An exposed protein surface that combines strands and helices asks a binder to do several things at once: satisfy backbone hydrogen bonds, cover hydrophobic side chains and accommodate the charges around them. The target here, a type II toxin-antitoxin system RelE/ParE family toxin from the Bacteroidota/Chlorobiota group, presented such a surface to an antibody Fv. All structures and effects on binding came from a predictive model's assessment of the interface, and none was measured.

The target sequence was: MKVISSQKFEKDLNKFPKITIDRIITKIKDLETGKENLDIRKLKSGSDYRLRVGDYRIIFEYDKLENETVILLHTVIHRKDAYK

The starting antibody was: VH: QVQLQESGPGLVKPSETLSLTCTVSGGSINNDYFYWGWIRQPPGKGLEWIGSIYDSESTNYNPSLKSRVTISVDTSKNQFSLKMNSMTAADTAVYYCARHLGFVMDNGNLHFGGLFHYWGQGTLVTVSS VL: QSALTQPPSVSGAPGQRVAISCTGSSADIDGYTGFHWYQQLPRTAPKLLIYGNNKRASGVPDRFSGSQSGTSASLVITGLQPEDEADYFCQSYDYRRGIVVFGTGTKVTVL

Numbering ran sequentially along each chain. Antibody residues are marked HC (heavy chain) or LC (light chain), and unmarked residues belong to the target. Initially, HC F103 and HC M105 in CDR-H3 paired their backbones with strand residues S5 and V3, while their side chains reached the helices. CDR-H1 lay around I4 and Q7, and the light chain met helical residues.

The first variant changed R to K at LC position 96, where the CDR-L3 arginine grazed N14, K18 and I21. It ranked level with the parent sequence, meaning the best design so far, and was not retained. The lysine rested against N14, suggesting that either long, cationic side chain suited this edge.

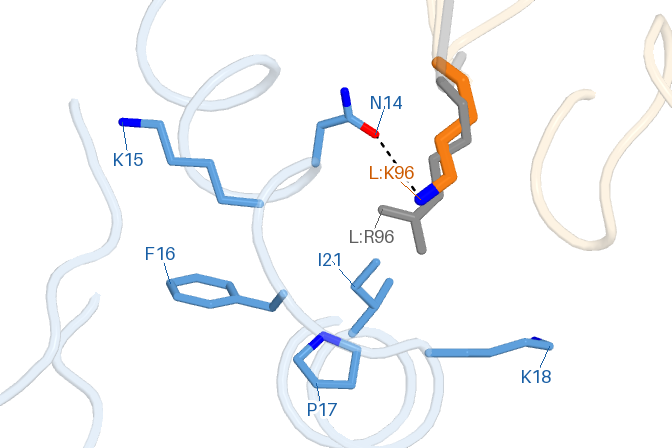
R to K at LC position 96 near N14, K18 and I21, with the old side chain gray, the new one orange and target residues blue. Each close-up shows one of several predicted models, with close polar atoms joined by dashes; the text follows the consensus of the predictions, so the two can differ.

Next, Y to D at HC position 35 was paired with G to L at HC position 102. The tyrosine had lain against Q7 and hydrogen-bonded to E10, while the glycine only brushed S5 and E10. The pair ranked worse, and the model could not place it confidently. Repulsion between aspartate and E10, or crowding by leucine, might have been responsible.

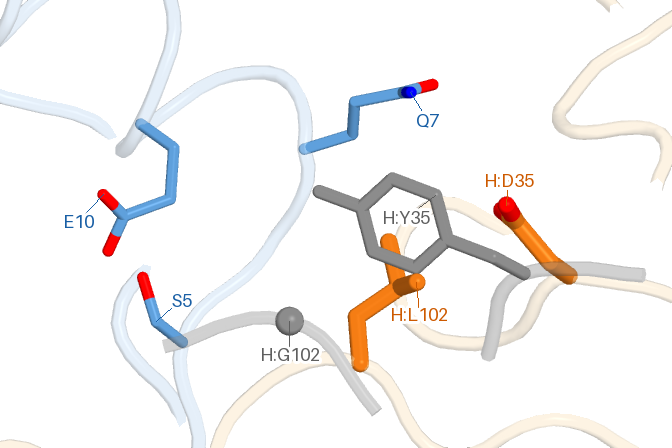
Y to D at HC position 35 and G to L at HC position 102, with S5, Q7 and E10.

In CDR-L1, I to L at LC position 29 accompanied Y to R at LC position 32. The isoleucine had no persistent target contact, whereas the tyrosine covered I21 and I25 and hydrogen-bonded to D22. This variant was a poorer predicted binder, with an uncertain binding mode. Arginine might have paired with D22 yet covered the isoleucines poorly, although neither mutation was tested alone.

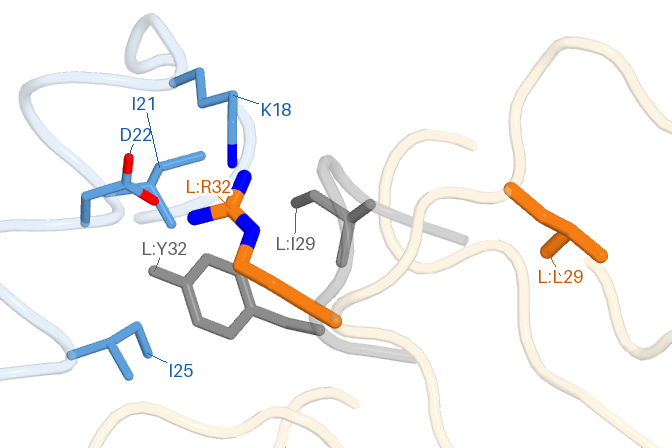
Y to R at LC position 32 and I to L at LC position 29, overlaid on the parent pose near I21, D22 and I25.

The mutation R to Y at LC position 96 again replaced the arginine that skimmed N14, K18 and I21. It scored below the parent sequence and gave no reliable complex. Since lysine had been tolerated, the position appeared to prefer positive charge or flexibility to an aromatic ring.

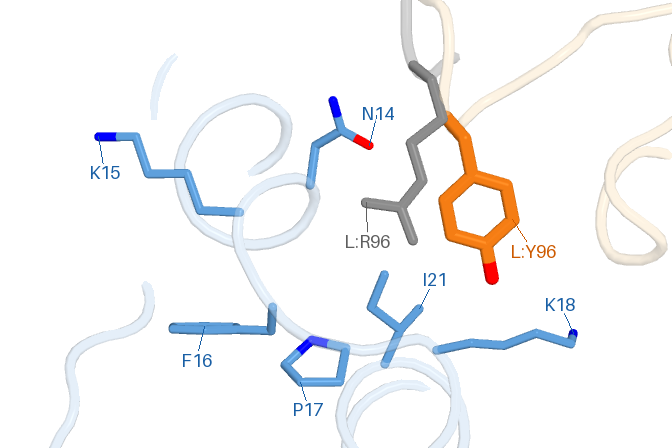
R to Y at LC position 96, beside N14, K18 and I21.

Another variant introduced G to W at HC position 108, whose backbone hydrogen-bonded to E32. The result was a predicted loss, without a dependable structure. This part of CDR-H3 may have needed the small size or conformational freedom of glycine.

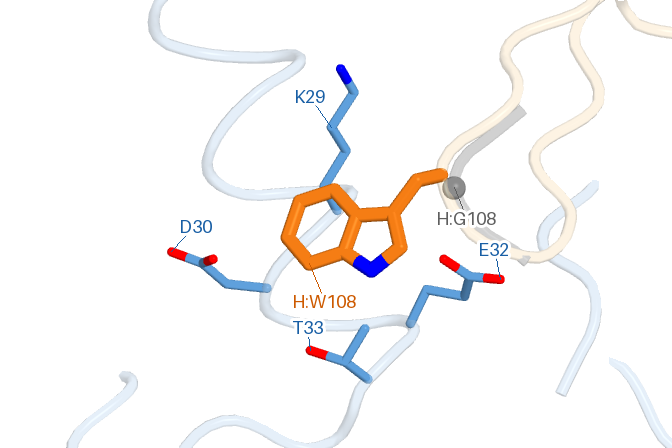
G to W at HC position 108, near K29 and E32.

The mutations Y to W at HC position 35 and Y to K at HC position 54 replaced two rings that touched Q7, the first also hydrogen-bonding to E10. The variant ranked worse and could not be positioned with confidence. Disturbed packing around Q7 was a plausible cause, attributable to either mutation.

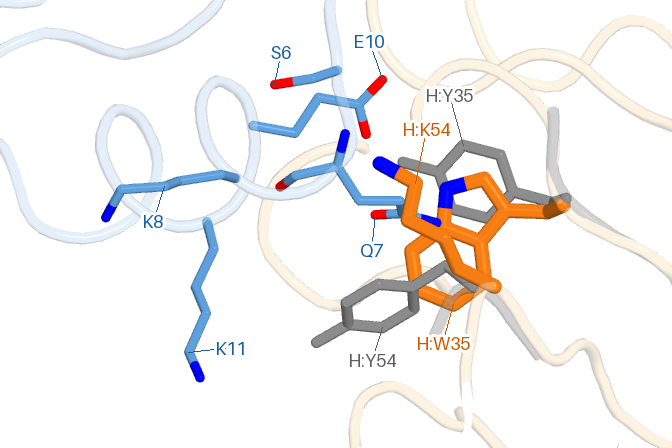
Y to W at HC position 35 and Y to K at HC position 54, overlaid on the parent pose near Q7, E10 and K11.

In CDR-H1, Y to D at HC position 33 removed a ring lying across I4, S5 and L72. Predicted binding declined. No trustworthy pose emerged, but a short carboxylate was probably ill suited to this largely hydrophobic strand surface.

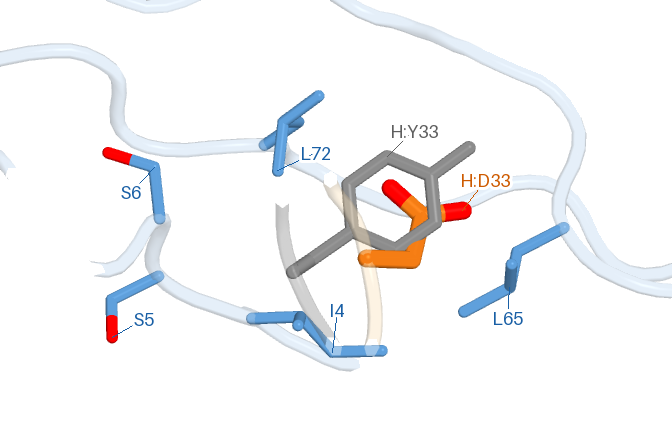
Y to D at HC position 33, superimposed on the parent pose with I4, S5 and L72.

A further variant combined Y to N at HC position 54 with F to N at HC position 103. The tyrosine had contacted Q7, and the phenylalanine had nestled among S5, E10, I28 and L73. The combination scored below the parent sequence, and its geometry was unresolved. Lost hydrophobic packing between strand and helix was a likely explanation, though the two effects were not separated.

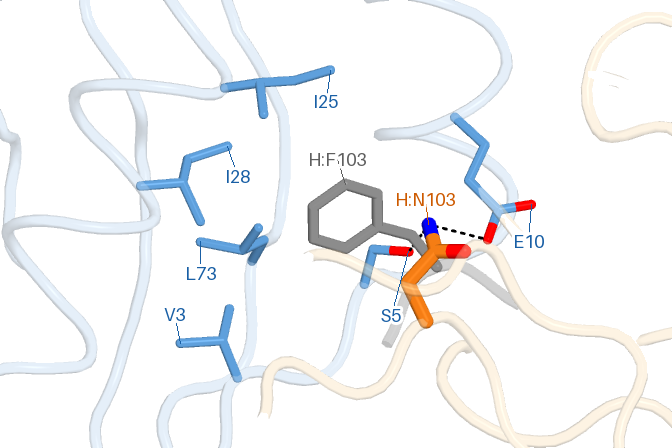
F to N at HC position 103, among S5, E10, I28 and L73.

Elsewhere in CDR-H3, F to W at HC position 112 enlarged a ring that leaned on L13. This variant was a better predicted binder and became the parent sequence. The indole contacted E10, L13 and N14 and hydrogen-bonded to E10, while HC F103 lost its E10 contacts. Broader coverage of the helix probably outweighed that loss.

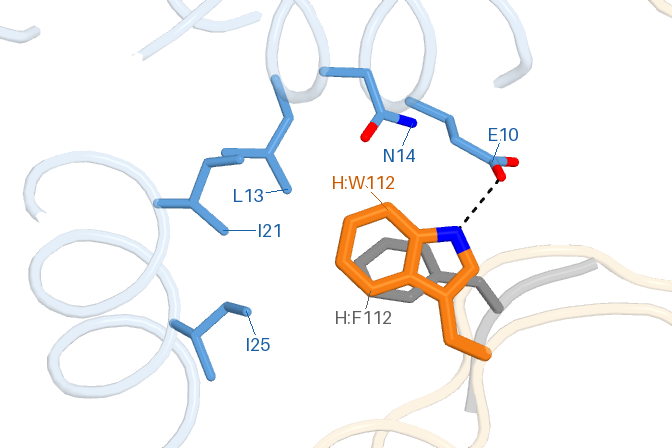
F to W at HC position 112, with E10, L13 and N14.

On this background, F to M at HC position 103 replaced the ring touching S5, I25, I28 and L73. The ranking was essentially unchanged, and phenylalanine was kept. Methionine preserved the backbone pairing with S5, added backbone hydrogen bonds to S5 and E10, and lay against S5 and F9, while HC W112 lost its bond to E10. A flexible hydrophobic side chain apparently sufficed.

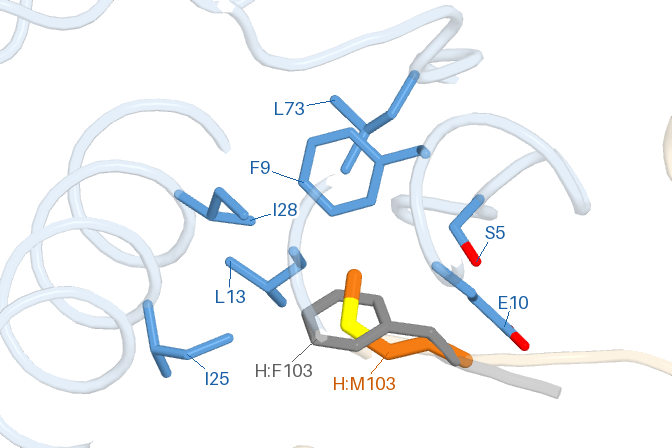
F to M at HC position 103, surrounded by S5, F9, I25, I28 and L73.

Then Y to F at HC position 33 was combined with L to P at HC position 110. The tyrosine had covered I4, S5, S6 and L72 and hydrogen-bonded to H74, and the leucine had touched I25. Together they gave a predicted gain, and both were carried forward. Phenylalanine kept the packing and extended it to H74, proline still met I25, and the bond from HC W112 to E10 disappeared. A less polar ring or a stiffer loop could each have contributed.

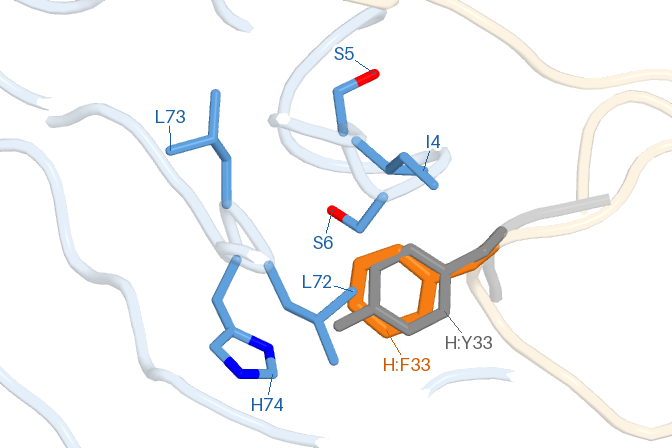
Y to F at HC position 33, against I4, S6, L72 and H74.

The next mutations were D to E at HC position 55 and F to Y at HC position 103. The CDR-H2 aspartate had touched Q7 and formed a salt bridge with K11, while the phenylalanine sat against S5 and I25. The variant ranked far worse and yielded no credible pose. Burying a hydroxyl in hydrophobic surroundings may have been costly, although an effect of the longer acid was not excluded.

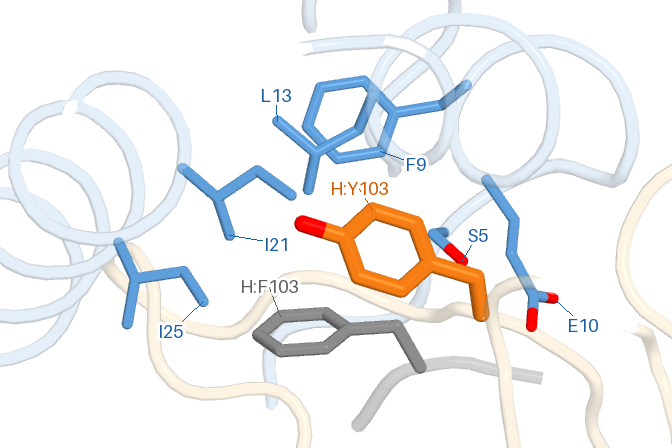
F to Y at HC position 103, overlaid on the parent pose near S5, F9, L13 and I25.

The mutation F to M at HC position 103 recurred in the updated parent sequence, where the ring contacted S5 and I25. Predicted binding was about the same, so it was not adopted. Methionine kept both contacts and gained a backbone hydrogen bond to E10. Elsewhere, LC R96 gained a bond to N14, while HC D55 lost its contacts and LC Y93 its bond to E10, changes that may have offset one another.

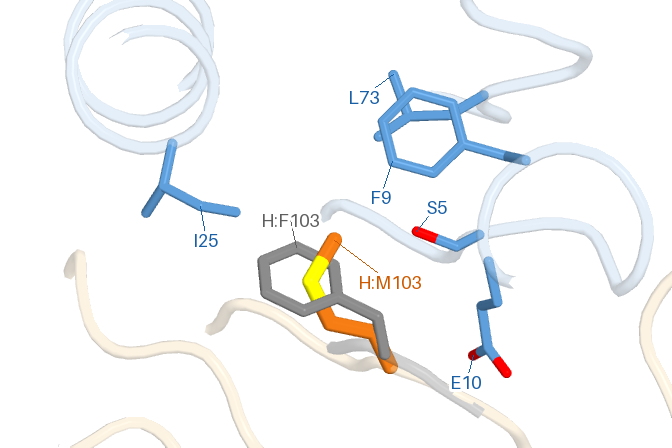
F to M at HC position 103, beside S5, E10 and I25.

With D to L at HC position 55, the acid that met Q7 and K11 was removed. The variant scored about level, leaving the parent sequence in place. Leucine made no lasting contact, and CDR-H1 lost backbone hydrogen bonds to Q7, but HC Y54 settled against Q7 and HC S58 hydrogen-bonded to K11. The salt bridge therefore seemed replaceable.

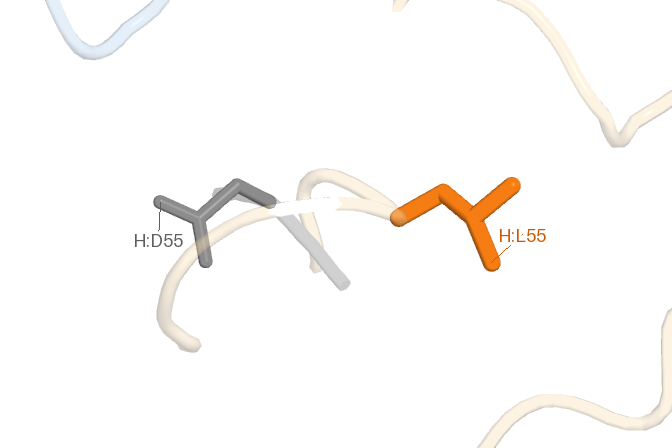
D to L at HC position 55, with the parent antibody overlaid on the variant's pose.

Within CDR-H3, V to T at HC position 104 was paired with G to R at HC position 114. The valine had lightly touched V3, and the glycine had no consistent contact. The result was a large predicted gain, and both mutations were retained. Threonine hydrogen-bonded to the V3 backbone, and arginine formed a salt bridge with E10. Hydrogen bonds also appeared from the HC F103 backbone to E10 and from LC Y95 to N14, while some packing against Q7, K11 and E66 was lost. Better polar complementarity probably explained the gain, but neither mutation could be credited alone.

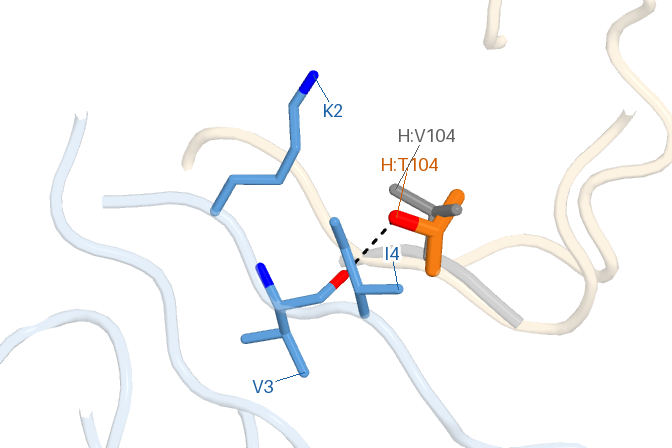
V to T at HC position 104, alongside K2, V3 and I4.

This variant was the best overall and ranked far better than the starting antibody. Its sequence was: VH: QVQLQESGPGLVKPSETLSLTCTVSGGSINNDFFYWGWIRQPPGKGLEWIGSIYDSESTNYNPSLKSRVTISVDTSKNQFSLKMNSMTAADTAVYYCARHLGFTMDNGNPHWGRLFHYWGQGTLVTVSS VL: QSALTQPPSVSGAPGQRVAISCTGSSADIDGYTGFHWYQQLPRTAPKLLIYGNNKRASGVPDRFSGSQSGTSASLVITGLQPEDEADYFCQSYDYRRGIVVFGTGTKVTVL

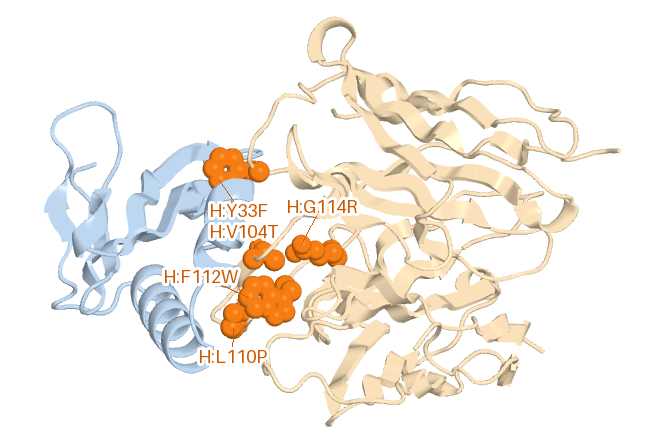
The final complex, with the target pale blue, the antibody pale orange and side chains that differ from the start as orange spheres.

Overall, the predictions favored a binder that paired its backbone with V3, S5 and Q7 through HC positions 105, 103 and 32, and surrounded those bonds with hydrophobic packing. That packing came from phenylalanine at HC 33, phenylalanine or methionine at HC 103, methionine at HC 105 and tryptophan at HC 112, with proline at HC 110 and tyrosine at LC 32 over I25. Threonine at HC 104 and arginine at HC 114, favored as a pair, supplied partners for the V3 backbone and E10. The predictions disfavored aspartate at HC 33, tryptophan in place of HC G108 and tyrosine at LC 96. Less certainly, because the mutations came in pairs, they also argued against polar groups at HC 103 and against replacing the tyrosines at HC 35, HC 54 and LC 32.